The target is a bacterial HxlR family transcriptional regulator.

Target sequence: MKKKNYCDLLGCPVEVTLDLINGRWKGVVLFHLLESGCLRFNEIHRLLPGISQRLLTKQLRELEEAGLVLRTVYAEVPPRVEYRPTEEGESLQAVFDLLLQWGEGRLRRQHLVRSTGHSPDQPRHAKDVRAQGS

Starting binder sequence: SVMKEKLAKELRDDFVEYGQYDLFEDMRRNADSLSEEEILEKLRDDAEKIVNEWFEEDGIDPEDKEFYDELLEIYVKYLKKQFKLYLKER

The two are predicted to dock like this:
Amino acid sequence: MKKKNYCDLLGCPVEVTLDLINGRWKGVVLFHLLESGCLRFNEIHRLLPGISQRLLTKQLRELEEAGLVLRTVYAEVPPRVEYRPTEEGESLQAVFDLLLQWGEGRLRRQHLVRSTGHSPDQPRHAKDVRAQGS
Amino acid sequence: SVMKEKLAKELRDDFVEYGQYDLFEDMRRNADSLSEEEILEKLRDDAEKIVNEWFEEDGIDPEDKEFYDELLEIYVKYLKKQFKLYLKER
Repeated sequence: MKKKNYCDLLGCPVEVTLDLINGRWKGVVLFHLLESGCLRFNEIHRLLPGISQRLLTKQLRELEEAGLVLRTVYAEVPPRVEYRPTEEGESLQAVFDLLLQWGEGRLRRQHLVRSTGHSPDQPRHAKDVRAQGS
Repeated sequence: SVMKEKLAKELRDDFVEYGQYDLFEDMRRNADSLSEEEILEKLRDDAEKIVNEWFEEDGIDPEDKEFYDELLEIYVKYLKKQFKLYLKER
């Protein structure tokens, strides 16, 4: 199968974005790179317990092929590899910020506390929202 | 086959990520006590672990021994080349 031309298939730009970060791991890998700026392969692997090395390299190669991540091999002894967002990958920060904001809002509407990520176990706004519906 | 060549290329592309340089350094430090055959055996053992993971993750039939052996030999040959280069730069 040759690469798809999104203009030929669909006129919906949202699908373009979802295709770039789809699946369980690809978006989360990019998110961690955006948060950290630059990570070595083993550092990414440790942030994602449960992903195999093979699957992680597949995700990183897809992000690289999509132009969202830059892989740099440093010719030292032993060689090391680093990953960082490209300029286009960095431009997705605003998209991830909105996804995070929406996800946090959904958890509050369902009266749930996030168990991971960027917030403490006790959200700052939970005590004031009982009357707003849901 | 086209699948075999694709996987072989991916194995070579991902070589640095798999951190095989720890093995290379261990063999270098013990080189005066290792025969060429022992070095090849160590490289083959390491390659087998990696190819096994790839078969599992990519859902490749583990009973396809011909494909497994061919991919393994391609990767072992690549590791031999990389180890030779590693020794030259150390």

All structures and binding outcomes described here are computed predictions, and none has been measured.

V76L lengthens binder Val76, a helix 4 residue with no persistent target contact. Per the model, it probably boosts affinity greatly, and the variant becomes the working design. Leu76 is also out of contact, but binder Phe24 now meets target Pro78, binder Leu85 meets target Val77, and binder Glu53 hydrogen-bonds to the target's Arg54 backbone. The larger side chain may act indirectly, by adjusting how the binder's helices sit together.

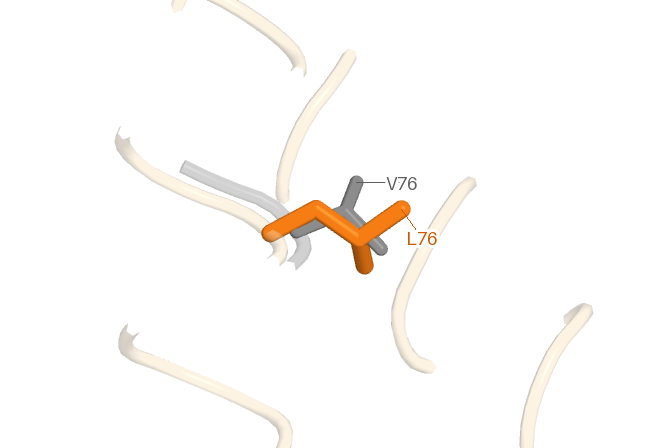
V76L, with the old binder overlaid on the new pose and no target residue near enough to draw; close-ups show old side chains in gray, new ones in orange and target residues in blue. Each close-up shows one of several predicted models, with close polar atoms joined by dashes; the discussion ignores those that don't recur across predictions.

E57Y replaces binder Glu57 in helix 3, which hydrogen-bonds to target Ser52 and lies against Arg54 and Leu55. The variant behaves as a predicted equivalent of the working design and is not kept. Tyr57 gives up the hydrogen bond but covers target Arg54, Leu55 and Lys58, while the salt bridge to Lys58 passes from binder Asp58 to Glu10. These exchanges may roughly cancel.

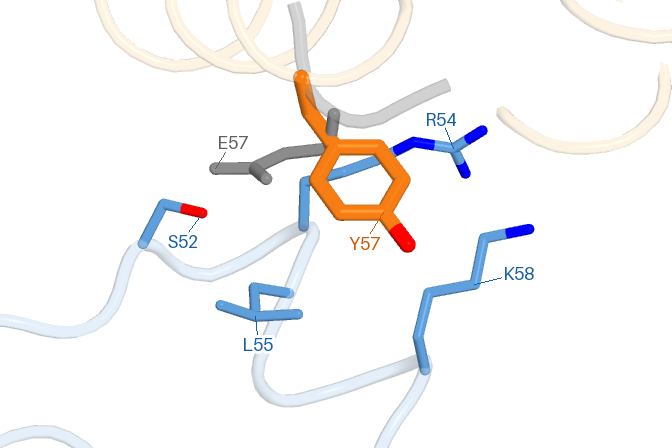
E57Y with target Ser52, Arg54, Leu55 and Lys58.

E53Q/W54Q alters neighbors in binder helix 3. Glu53 touches target Ser52 and hydrogen-bonds to the backbone of Gln53 and Arg54, while binder Trp54 rests against that arginine. With these mutations, affinity will probably decrease, so both are dropped. The binder's new Gln53 keeps only the Arg54 backbone bond and the Ser52 contact, and its Gln54 still touches Arg54. Loss of the charge, the aromatic ring or both could be responsible.

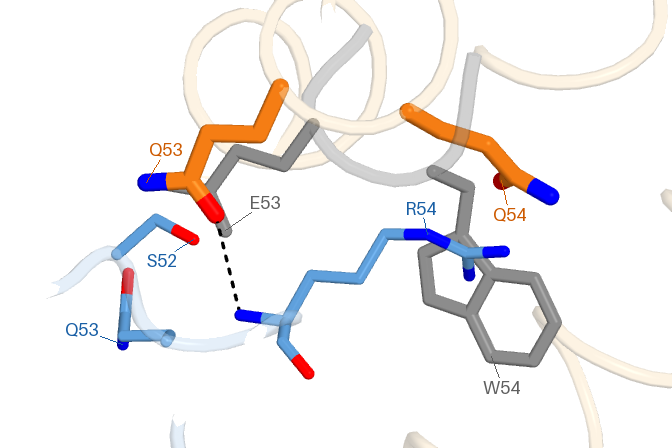
E53Q/W54Q with target Ser52, Gln53 and Arg54.

D14N/E53Q neutralizes the same glutamate along with binder Asp14 in helix 1, which touches target Thr57 and forms salt bridges with Arg54 and Arg61. Per the model, the pair probably lowers affinity, and it is set aside. Binder Asn14 retains only the Thr57 contact, and position 53 loses its backbone bonds. Amides likely suit this basic surface less well than carboxylates, although the two effects cannot be separated here.

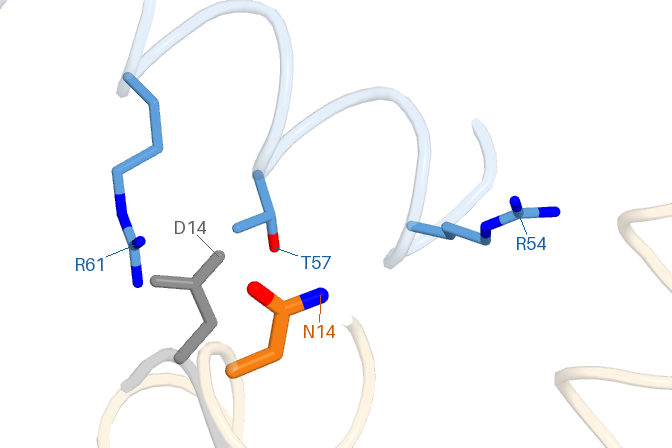
D14N with target Arg54, Thr57 and Arg61.

V16P/K80R changes binder Val16 in helix 1, which contacts target Pro79 and Val81, and binder Lys80 in helix 4, which has no lasting contact. The variant behaves as an improved binder in the prediction and becomes the working design. Pro16 sits against target Val73 and Pro79, while Arg80 stays out of the interface. The rigid proline ring may fit this nonpolar patch well, but neither mutation can be credited alone.

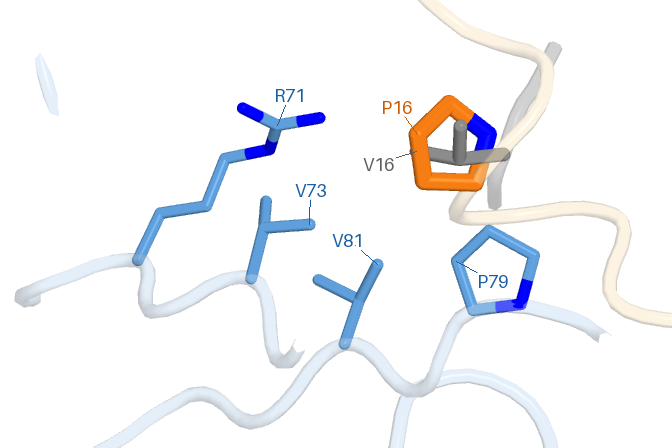
V16P with target Arg71, Val73, Pro79 and Val81.

L34M substitutes binder Leu34, a loop residue that does not engage the target. Affinity will probably stay about the same, and leucine is retained. Met34 makes no regular contact either, as might be expected of a conservative exchange outside the interface.

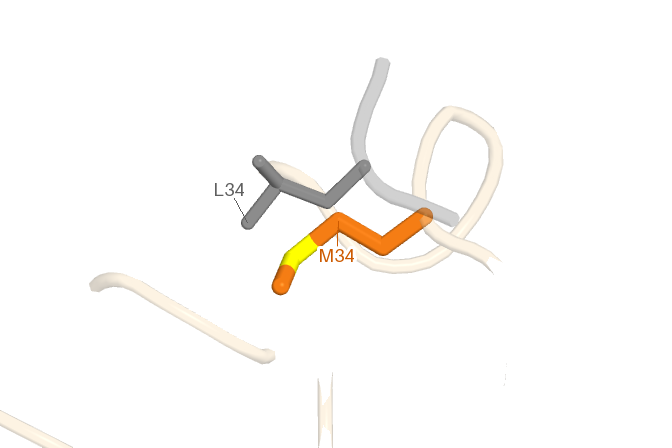
L34M, with no target residue near enough to draw.

F24M/Q82H changes binder Phe24 in helix 2, which rests on target Pro78, and binder Gln82 in helix 4, which grazes the target's Val77–Pro79 loop. Per the model, the pair probably lowers affinity sharply, and it is discarded. Met24 still reaches Pro78 and His82 meets Pro79, but salt bridges from binder Asp14 to target Arg54 and from binder Glu17 to target Arg61 disappear. Either mutation might reposition the binder at the loop and so disturb helix 1.

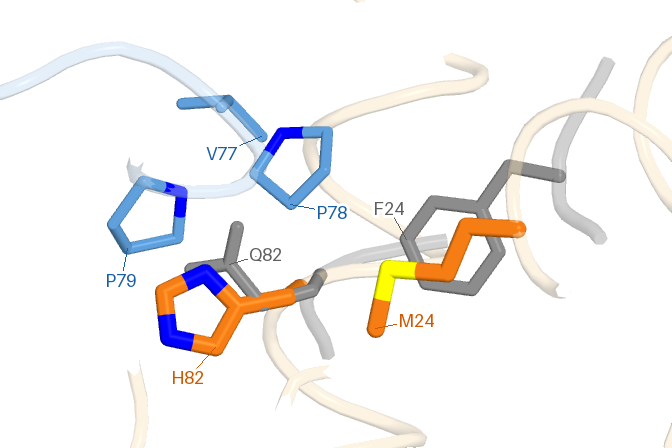
F24M/Q82H with target Val77, Pro78 and Pro79.

E57D shortens binder Glu57, which hydrogen-bonds to target Ser52 and also contacts Arg54 and Leu55. The variant is predicted to bind much like the working design and is not adopted. Asp57 preserves the hydrogen bond and the Arg54 contact but no longer reaches Leu55. Together with E57Y, this suggests that the position has some latitude in both size and charge.

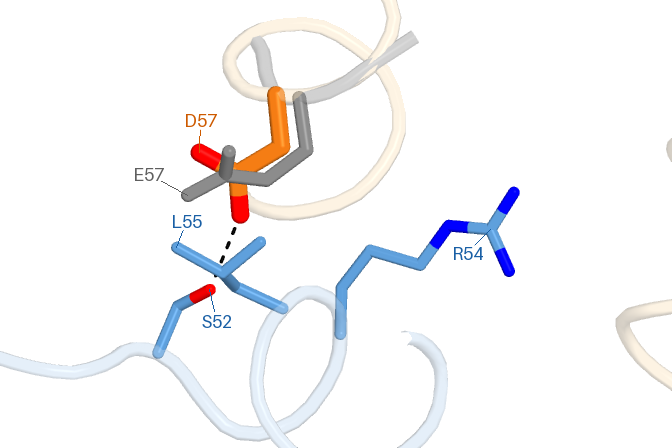
E57D with target Ser52, Arg54 and Leu55.

R28W places a bulky aromatic at binder Arg28, a helix 2 residue with no sustained target contact. With this mutation, affinity will probably fall steeply, so arginine stays. Trp28 reaches target Pro78, and binder Glu57 gains a salt bridge to target Arg54. However, binder Asp14 and Glu53 lose their bonds to that arginine, and binder Asp58 loses its bridge to target Lys58. The new loop contact may pull the binder out of register with the basic helix.

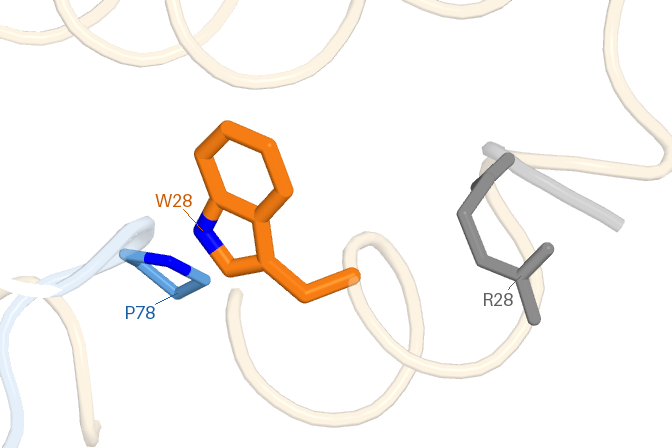
R28W with target Pro78, the old binder overlaid on the new pose.

E17L/F24A removes the binder's ring beside target Pro78 and replaces binder Glu17 in helix 1. This glutamate forms salt bridges with target Arg61 and Arg71, hydrogen-bonds to Tyr83, and lies against Phe41 and Val81. Per the model, the pair probably lowers affinity severely, and it is not kept. The binder shifts, leaving Leu17 with only a backbone hydrogen bond to target Arg71 and Ala24 scarcely reaching Pro78. Leucine cannot reproduce the polar network, which is a plausible cause, though the missing ring may contribute.

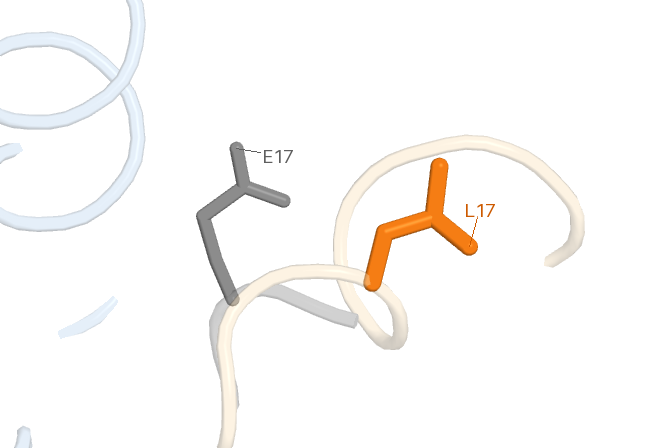
E17L, with the old binder overlaid on the new pose and no target residue near enough to draw.

E53Q now alters binder Glu53 alone, the residue that touches target Ser52 and bonds to the backbone of Gln53 and Arg54. The variant behaves as a compromised binder in the model, and glutamate is retained. The glutamine only brushes these residues, and binder Asp14 loses its salt bridge to target Arg54. A carboxylate is probably the better partner for backbone NH groups at the start of this target helix, which also fits both earlier variants containing E53Q.

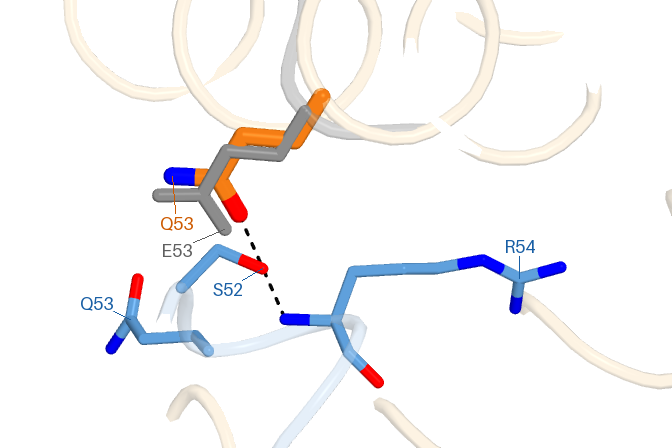
E53Q with target Ser52, Gln53 and Arg54.

Q20S shortens binder Gln20 in helix 2, which makes only glancing contact with target Pro78. Affinity will probably decrease greatly, and the mutation is dropped. Ser20 is similarly marginal to the interface, yet binder Asp14, Pro16 and Ile50 lose their respective contacts with target Arg54, Val73 and Gln53. The local contacts do not explain so large an effect, though glutamine may help support the binder's shape.

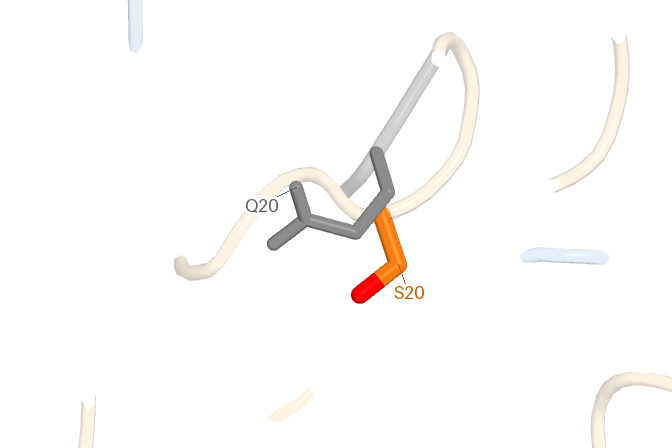
Q20S, with no target residue near enough to draw.

F24W enlarges the ring of binder Phe24, which lies against target Pro78. Per the model, it probably lowers affinity, so phenylalanine stays. Trp24 keeps that contact, but binder Tyr86 loses touch with target Val77 and Pro78. The indole may crowd the space that helices 2 and 4 share around the loop.

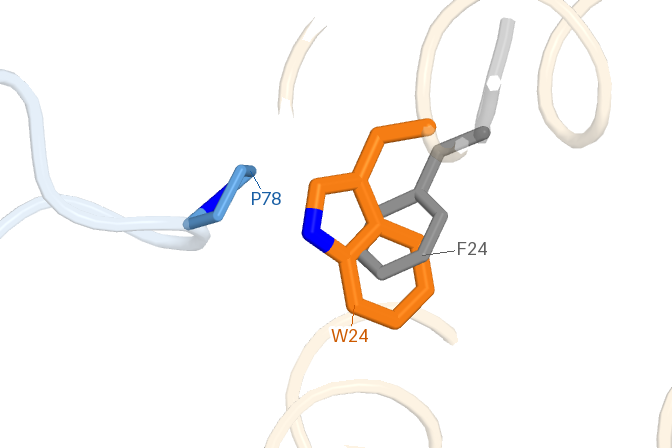
F24W with target Pro78.

W54Y exchanges the aromatic at binder Trp54, which rests against target Arg54. The variant behaves as an improved binder in the prediction and becomes the working design. Tyr54 maintains the arginine contact, and binder Tyr18 gains a hydrogen bond to target Thr57. The smaller ring may let helix 1 settle more favorably while still offering the arginine an aromatic face, which the glutamine in E53Q/W54Q lacked.

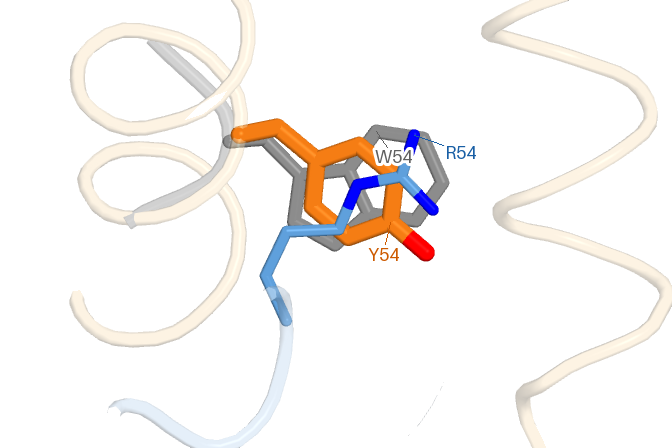
W54Y with target Arg54.

Y21N replaces binder Tyr21 in helix 2, another neighbor of target Pro78. With this mutation, affinity will probably change little, and the working design keeps tyrosine. Asn21 still contacts Pro78, suggesting that a small polar side chain can supply what is needed here.

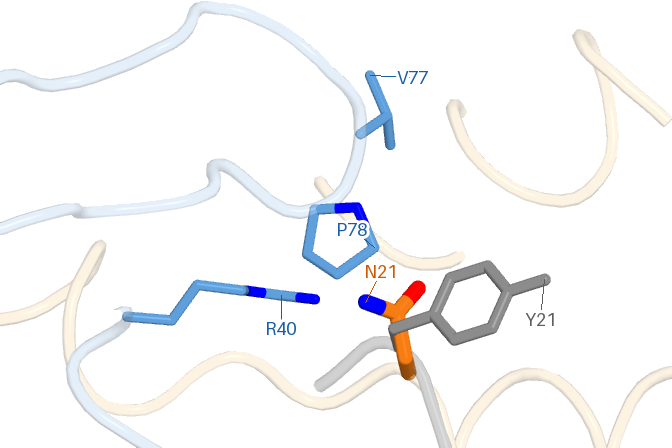
Y21N with target Arg40, Val77 and Pro78.

L7G/D58L changes binder Leu7 in helix 1, which skims target Arg54, and binder Asp58 in helix 3, which forms salt bridges with target Arg54 and Lys58. Per the model, the pair probably lowers affinity drastically, and it is discarded. No reliable binding arrangement emerges, so new contacts cannot be assigned. Leucine cannot pair with the basic residues and glycine may destabilize helix 1, so either could account for the result.

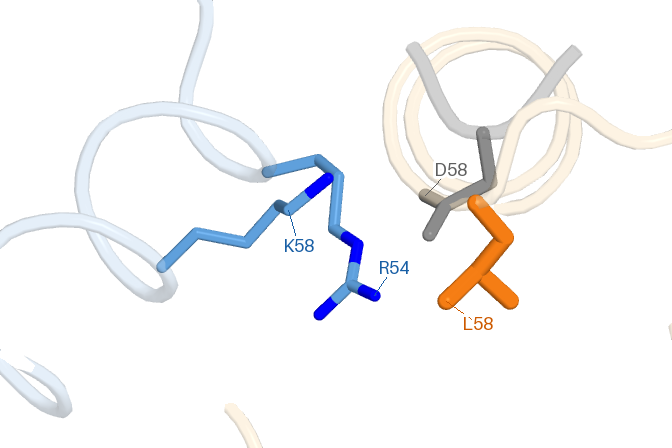
D58L with target Arg54 and Lys58, the variant overlaid on the earlier design's pose.

E57W/Y86W introduces tryptophans at binder Glu57, which contacts target Ser52, Arg54 and Leu55, and binder Tyr86 in helix 4, which lies along target Val77 and Pro78. The variant is predicted to be a weaker binder and is not adopted. Trp86 preserves the loop contacts, whereas Trp57 only grazes Arg54. Binder Asp13 also loses its bond to target Arg71, and binder Asp14 its bonds to target Arg54 and Thr57. Since tyrosine was tolerated at position 57, loss of the charge alone is an unlikely explanation, and the bulk of either tryptophan may displace the binder.

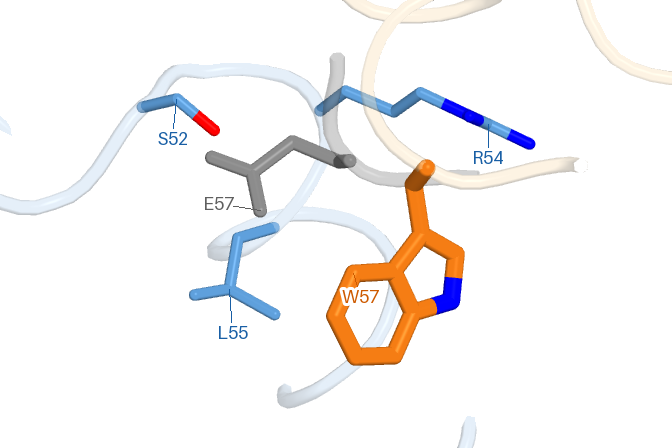
E57W with target Ser52, Arg54 and Leu55.

E17R/Y18R puts positive charges in binder helix 1. Glu17 bonds to target Arg61, Arg71 and Tyr83, while Tyr18 lies against target Phe41 and Gln53 and hydrogen-bonds to Thr57. With these mutations, affinity will probably drop steeply, and neither is kept. The model cannot place this variant on the target with confidence. Repulsion from the target's arginines and loss of the existing bonds are likely causes, but the share of each mutation is unknown.

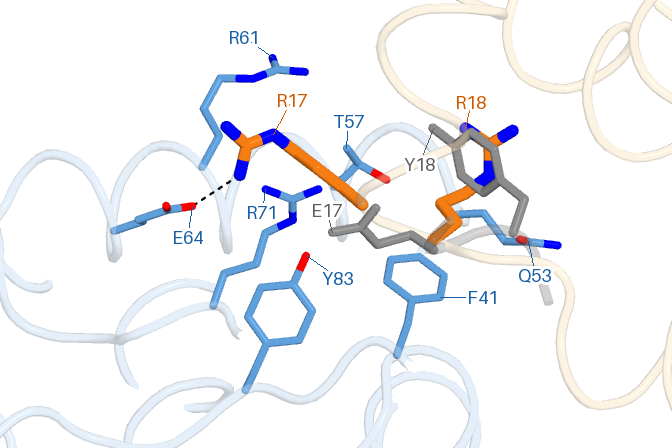
E17R/Y18R with target Phe41, Gln53, Thr57, Arg61, Glu64, Arg71 and Tyr83.

The best design overall carries V16P/W54Y/V76L/K80R. It is predicted to bind far better than the starting design, with a confidently modelled interface.

Final binder sequence: SVMKEKLAKELRDDFPEYGQYDLFEDMRRNADSLSEEEILEKLRDDAEKIVNEYFEEDGIDPEDKEFYDELLEIYLKYLRKQFKLYLKER

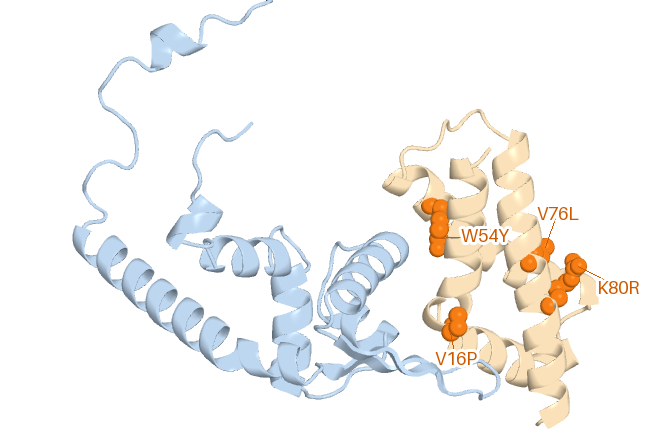
The final complex, with the target in pale blue, the binder in pale orange and side chains that differ from the start as orange spheres.

The predictions favor a binder that presents carboxylates to the target's basic surface of Arg54, Lys58, Arg61 and Arg71. Binder Asp14, Glu17 and Asp58 form salt bridges there, joined by Glu10, although the first three were mutated only in combinations. Glu53 has the most direct support, with a carboxylate preferred over an amide against the backbone of target Gln53 and Arg54. Tyrosine is favored over tryptophan at binder position 54, beside target Arg54, and binder Tyr18 links target Phe41, Gln53 and Thr57.

The target's nonpolar patch of Val73, Val77, Pro78, Pro79 and Val81 appears to want closely fitted rings and hydrophobic side chains, supplied by binder Pro16, Phe24, Leu85 and Tyr86. Binder Leu76 and Gln20 are also favored despite making little or no direct contact, while positions 21, 34 and 57 allow some variation. The predictions argue against removing or reversing the binder's negative charges at the basic surface, shortening Gln20 to serine, and placing tryptophan at positions 24 or 28, where contact with the loop comes with losses elsewhere in the interface.